Substitutions in a nanobody against a plant serine/threonine kinase

The target is a non-specific serine/threonine protein kinase from Pentapetalae, possibly just one domain of it.

Target sequence: MISIQVLDQVTNHFSDNNVSGRGGFGIVYKGELHDGTLVAVKRMKSDAMGTKGMKEFRAEIEVLTKVRHRHLVALLGYCIDGNDRLLVYEYMQQGTLSQHLFDWRGLQFHPLSWKQRVSIALDVGRGVEYLHTLAQQSFIHRDLKSANILLDDDLRAKVADFGLVKIVLKGKYSVDTRLAGTFGYLPPEYAGENFHVPLFFFFIF

Starting nanobody, numbered sequentially along the chain: EVQLVESGGGLVQAGESLRLSCAASGSISIDAPMGWYRQPPGKQREGVAAIVGENYTAYAESVKGRFAISKANAKNTVYLQMNSLRPEDTAVYYCKVVQGGDEYWGQGTQVTVSS

Predicted complex (target, then binder):
């Protein structure tokens, strides 16, 4: 657990100039540790969250302490201090996938190239596969969408936002029929050696 | 609330350069998508350049290699450097910022390139 004083310092006192995102859950700040390591500090709104928001805060910590993968956003720490609830992540320099896709369709202007979109889809697929097969329990990311895909400075993708993840004991939950049918719907050019390309590829691209 | 003011437009000769600026009022998130669009005479508005995240840039094919988008986060300003201008680049140029699911547009600045 990280002290609030450290988080205040690394975000330049939660400066408006350090804001990297705003949402219903709170505000995300860019921070820099003393060694130059960049972090994202998510400060949750207190009263706006209620019981549901506190459940999601605890679930995020619970999931991310049980998993580690290069295509899942790393939780570096957290802070509980009075009414403050903060989560500390690795910093993802290029924001969300949805920000790169927002409303460009009507202009026939696609900021991400085909090669970049395929690479991102594969990165996400590897993270999702890990959650379903490599953990002690199956973790089902029930909120997988472009807003929950973050990009680093090389446009490599990591899955984020685990507050709504379902934890399923192995053998008790069958998602294979629906997910397999959905994953099995690929354009012919993708069905070869990479048949396991994640379904979200078709919904995002 | 975000308000955008474009500047730097004008009349130039083909082959010359212009730099457009778009100053935003209020606080803009570091990763907010920003971009430049243009509306040529008698045509629909079209995308020109975008900057997303901290520094990822993308361009319409017609301007690649000639135009460069950049931003200065500390000044809430996005720029469009336009080099090797052509008469076809004549348009009203608009900046756009996306934050919190809302789009904010400037009022536009005229760029006219004579042959």

All structures and effects on binding here are computed predictions, not measurements.

The first candidate is S29L/Y56I/Y59G. Binder S29 in CDR1 rests against target S20. In CDR2, Y59 grazes target F109, while Y56 lies against target H100, P111, L112 and L155 and hydrogen-bonds to Q94, Q116 and the P111 backbone. Predicted affinity is lower. I56 keeps some packing but no hydrogen bonds, and binder E54 loses its links to target K30 and Y91. Those polar losses probably outweigh L29's added contact with target G21.

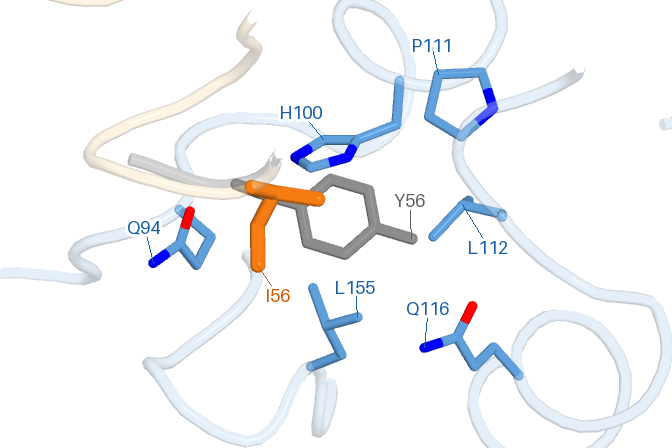
Y56I beside target Q94, H100, P111 and Q116, with the old side chain gray, the new one orange and the target blue. The close-ups each come from a single predicted structure, whose polar contacts are dashed; only those that persist from model to model count as bonds in the text.

Next is E103W in CDR3, where the glutamate touches target F102 and sits near the like-charged target D103. It scores far below the starting design, with no reliable placement on the target. Any relief from charge repulsion may be outweighed by tryptophan's bulk.

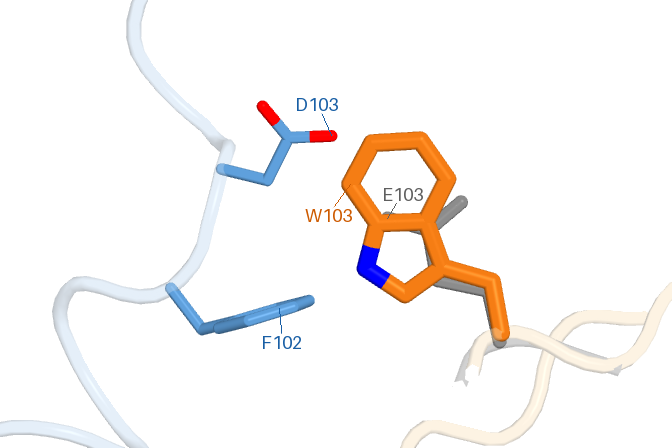
E103W overlaid on the earlier pose, near target F102 and D103.

N55Y/Y56Q/E103N changes binder Y56 and E103 again, along with CDR2's N55, which hydrogen-bonds to target Q94. Computed binding drops sharply, and the model cannot settle on a complex. Losing both the amide at 55 and the ring at 56 could be responsible, but the three effects can't be separated.

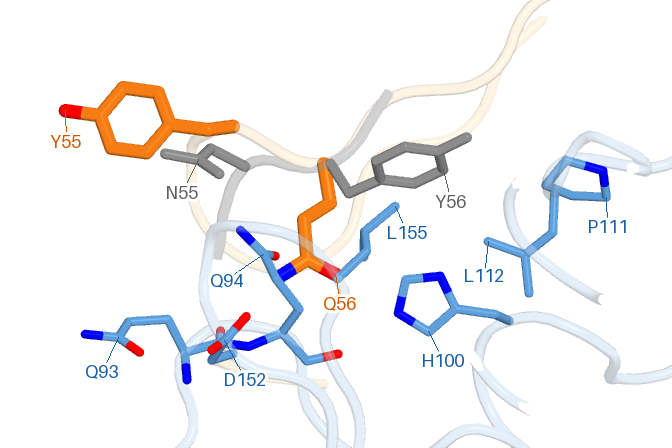
N55Y/Y56Q overlaid on the earlier pose, near target Q94, H100 and P111.

V52Y/Y56S replaces the CDR2 valine lying against target Q99 and H100, plus the tyrosine that reaches target P111 and Q116. This candidate ranks much worse and has no dependable pose. Plausibly, tyrosine crowds the target helix at 52 while serine leaves a gap at 56.

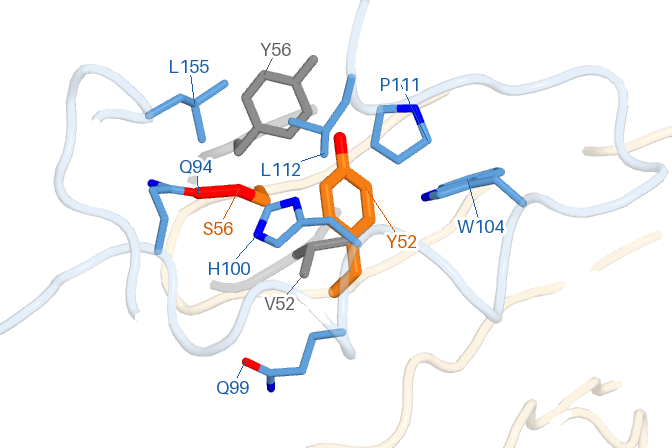
V52Y/Y56S with target Q99, H100, P111 and L155.

S29E puts a longer, acidic side chain where the serine touches target S20. Predicted affinity is essentially unchanged. E29 adds contact with target G21 and a hydrogen bond to the R22 backbone, but binder D31 loses its bond to target Q99, so the changes may cancel.

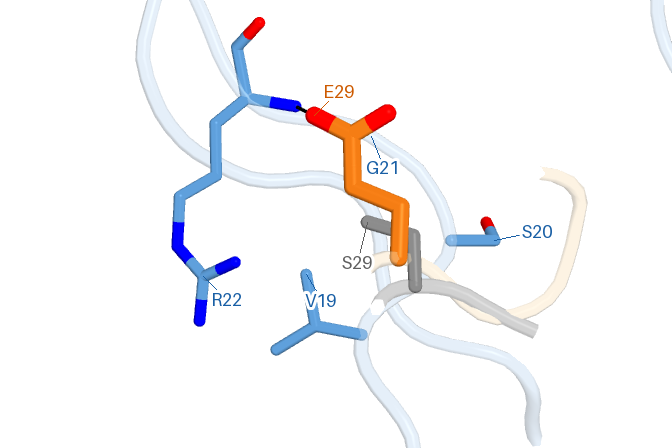
S29E along target V19, S20, G21 and R22.

Y56F/A58V/Y59I removes the hydroxyl from binder Y56, enlarges A58 against target F109 and P111, and replaces Y59 at the edge of that patch. It scores far below the starting design, and its placement is uncertain. Phenylalanine cannot make side-chain hydrogen bonds, which may matter, though either branched newcomer could also fit badly.

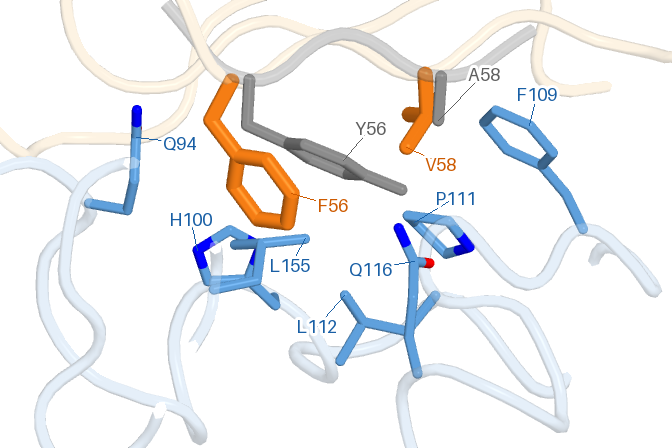
Y56F/A58V overlaid on the earlier pose, near target F109, P111 and Q116.

A50K/E54D/N55Y is all in CDR2. Binder A50 touches target W104 and F109, and N55 bonds to target Q94. E54 forms a salt bridge with target K30, a hydrogen bond to Y91 and backbone bonds with Q93 and Q94. Computed binding goes down steeply, leaving no trustworthy pose. A long, charged lysine against two aromatic rings is one suspect among the three.

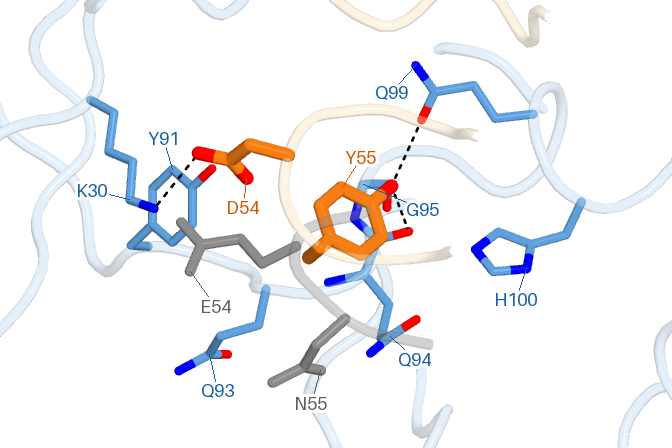
E54D/N55Y with target K30, Y91, Q93 and Q94.

S29M/A58T enlarges two small binder residues, the serine by target S20 and the alanine by target F109 and P111. The pair ranks better and becomes the best design so far. M29 stretches along target V19, G21 and R22, while T58 keeps the alanine's partners. Methionine's flexible reach may cover the target strand more fully, although threonine could contribute too.

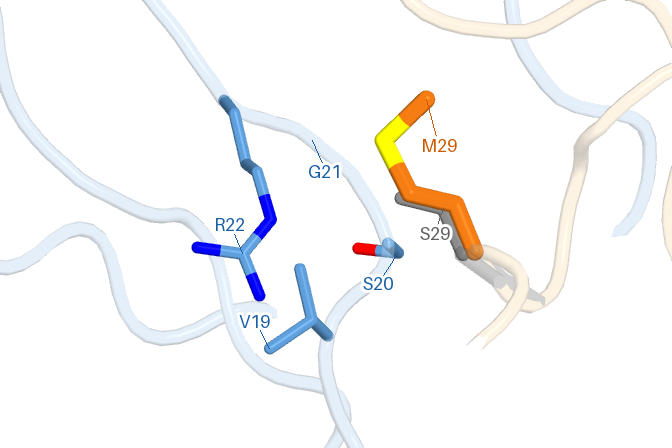
S29M beside target V19, S20, G21 and R22.

On that background, S27E/G53S/V98G touches all three CDRs. Binder S27 skims target D16 and N17, G53 skims target Q93 to G95, and V98 rests on target F102. Predicted affinity is lower. S53 gains a hydrogen bond to target Q94, but the nanobody shifts, E27 finds no stable partner, G98 nearly loses F102 and M29 leaves target G21 and R22. The lost packing seems to cost more than the bond returns.

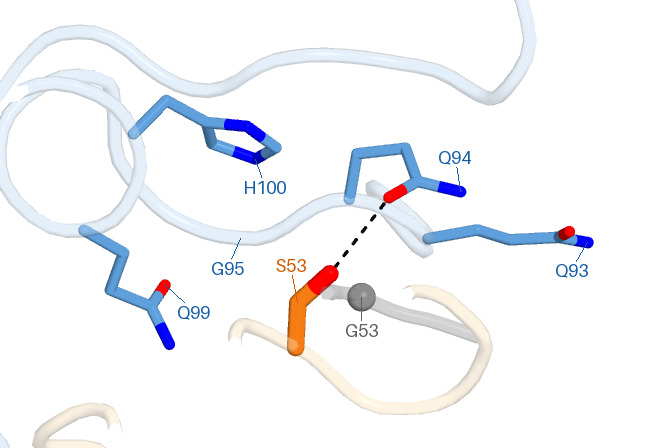
G53S near target Q93, Q94 and G95.

D31M/A32S/E54Y alters CDR1's D31, which touches target G95, and A32, which brushes target Q99, along with the glutamate paired with target K30. This scores far below the best design so far and yields no convincing complex. Tyrosine cannot keep the salt bridge, a likely but unisolated cause.

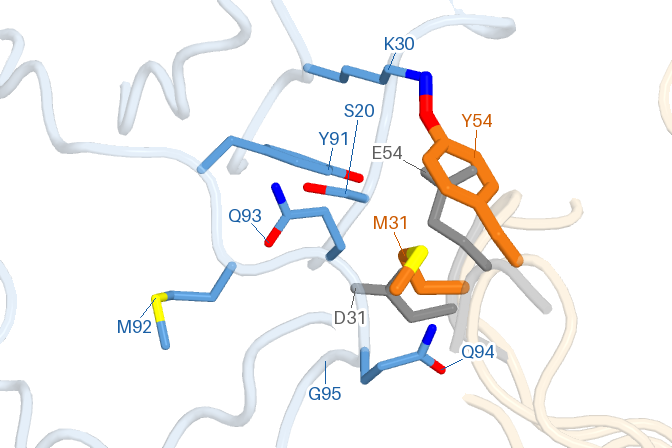
D31M/E54Y with target S20, K30, Y91 and G95.

E54N alone puts a shorter, neutral side chain in place of the one holding target K30 and Y91. Computed binding goes down. N54 keeps the backbone bonds and finds hydrogen bonds to target Q93 and D153, but these apparently don't make up for losing K30 and Y91.

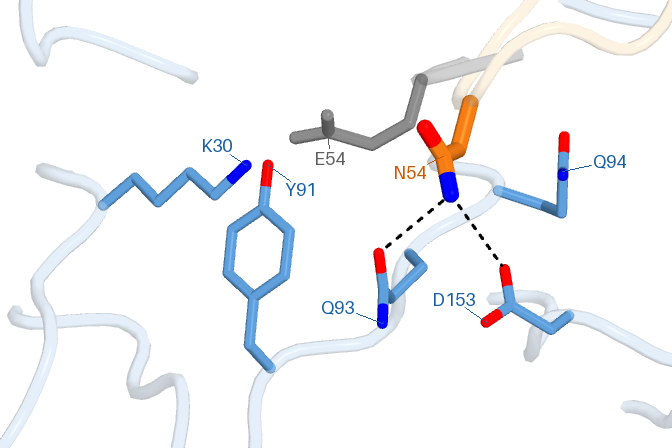
E54N among target K30, Y91, Q93 and D153.

N55Y now appears by itself, replacing the asparagine that holds target Q94 through both backbone and side chain. It ranks worse. Only the backbone bond survives and the ring gains no packing, which suggests the small amide is useful here.

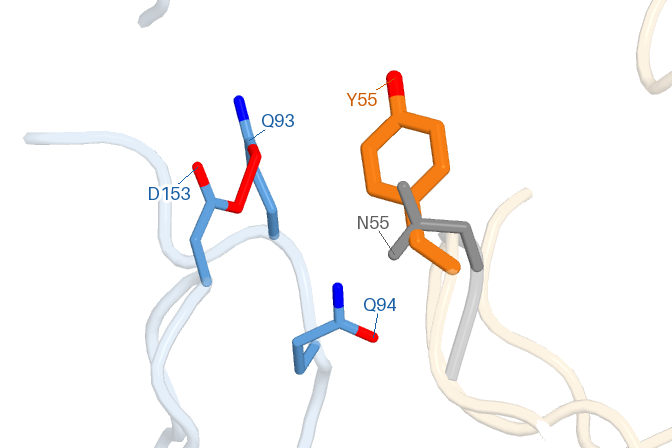
N55Y near target Q93, Q94 and D153.

P33R/N55F replaces that same asparagine and the CDR1 proline lying against target Q99. Predicted affinity is much lower, with no well-defined pose. Phenylalanine cannot supply the side-chain bond to Q94, and arginine may crowd the interface or loosen a loop that proline stiffens.

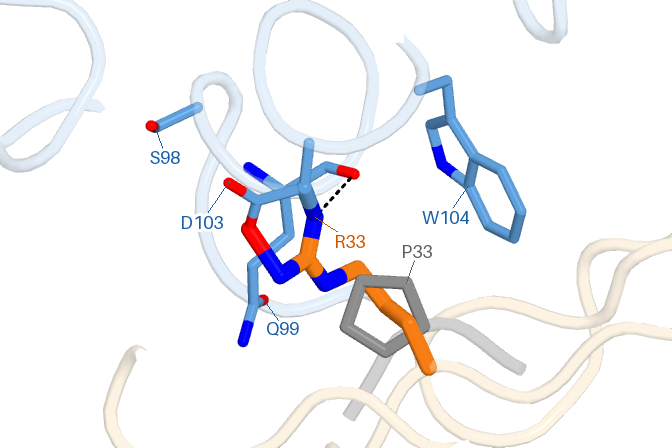
P33R near target S98, Q99, D103 and W104.

D31N removes the charge from the binder residue touching target G95. It scores above the best design so far and is carried forward. N31 still touches G95, while binder P33 gains target W104, binder G47 forms a backbone bond with target G106, and binder A50 loses target F109. The local contacts don't explain the gain, though a neutral amide may be easier to bury than a carboxylate.

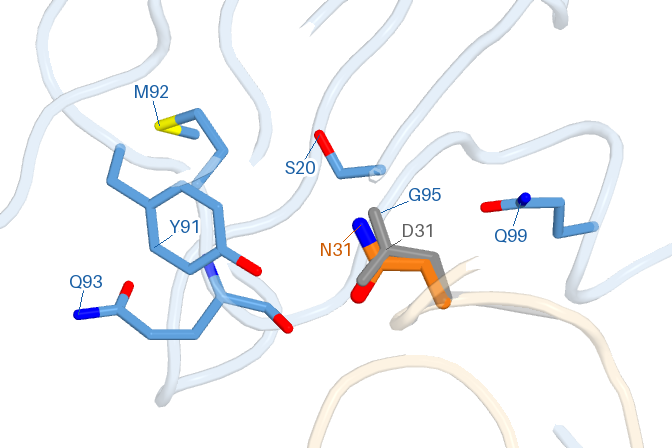
D31N among target S20, Y91, G95 and Q99.

A50S/N55P changes the binder alanine against target W104 and the asparagine bonded to target Q94. Computed binding falls a long way. S50 still touches W104, but P55 loses both bonds to Q94. Proline is the likelier cause, since it has neither a backbone NH nor a polar side chain and restricts the loop's shape.

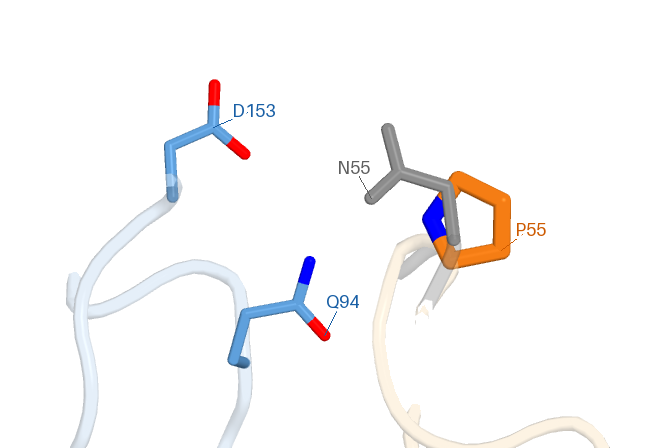
N55P beside target Q94 and D153.

E54Q keeps the length of the side chain paired with target K30 and Y91 but removes its charge. The candidate ranks far worse. Q54 retains only the backbone bond to target Q94, without the replacement bonds that asparagine found. Together, the two amides suggest that the negative charge matters.

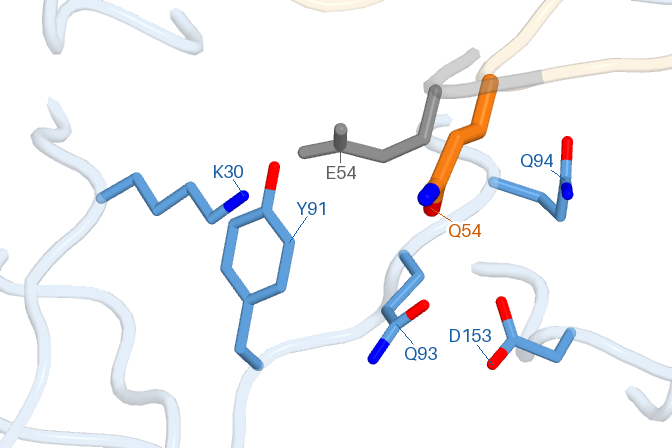
E54Q among target K30, Y91, Q93 and Q94.

In G35V/V52I/Y56H, binder G35 in CDR1 has no lasting target contact, V52 lies against target Q99 and H100, and Y56 touches target H100, L112 and L155 while bonding to P111 and Q116. Predicted affinity is higher, and all three are kept. V35 just reaches target L107, and I52 adds P111. H56 retains only L155 and the bond to the P111 backbone. A smaller ring that still donates a hydrogen bond may pair well with the larger I52, but no substitution can be credited separately.

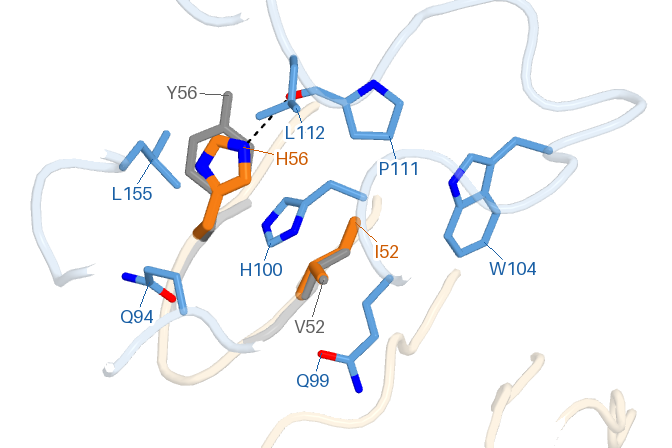
V52I/Y56H with target Q99, H100, P111 and L155.

E54D/T58G shortens the acid paired with target K30 and strips the side chain lying on target F109 and P111. It scores below the best design so far. D54 keeps all the glutamate's contacts, whereas G58 loses P111 and only brushes F109. That points to position 58, though a cost from the shorter acid remains possible.

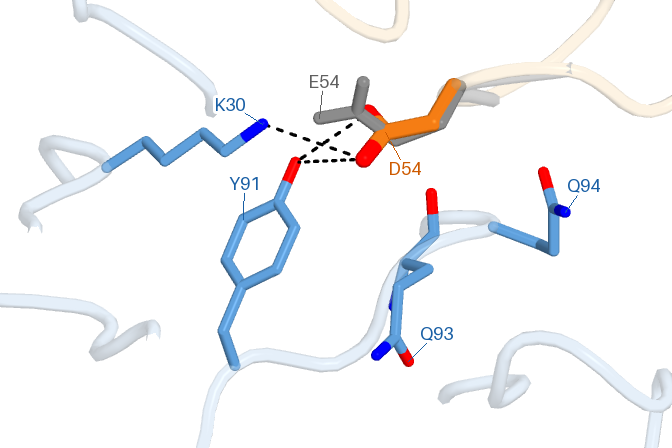
E54D with target K30, Y91, Q93 and Q94.

The best design overall carries S29M/D31N/G35V/V52I/Y56H/A58T. Its predicted affinity is far higher than the starting nanobody's, and its interface is modelled with confidence.

Final sequence: EVQLVESGGGLVQAGESLRLSCAASGSIMINAPMVWYRQPPGKQREGVAAIIGENHTTYAESVKGRFAISKANAKNTVYLQMNSLRPEDTAVYYCKVVQGGDEYWGQGTQVTVSS

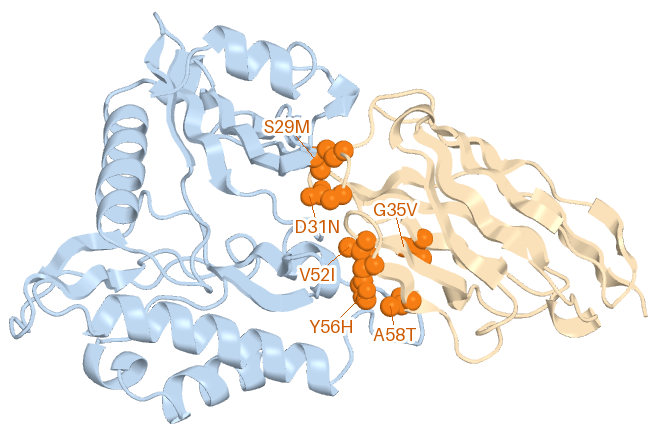
The final complex, with the target pale blue, the binder pale orange and the side chains that differ from the start as orange spheres.

For this target, the predictions favor a polar anchor in CDR2: an acid at binder 54 for target K30 and Y91, and asparagine at 55 for target Q94. Beside it, they favor a ring at 56 that can hydrogen-bond to the target P111 backbone, a medium aliphatic residue at 52 against target Q99 and H100, and a small side chain such as threonine at 58 over target F109 and P111.

In CDR1, the favored arrangement has methionine at 29 and isoleucine at 30 along the target segment around V19, and neutral asparagine at 31, which in the final model bonds to target Q99 and the S20 backbone. Binder V98 covers target F102.

The predictions argue against neutralizing binder 54, putting aromatics or proline at 55, or placing tryptophan at 103. Large residues at 33, 50 and 52 and glycine at 58 or 98 also look unfavorable, though they appear only alongside other substitutions.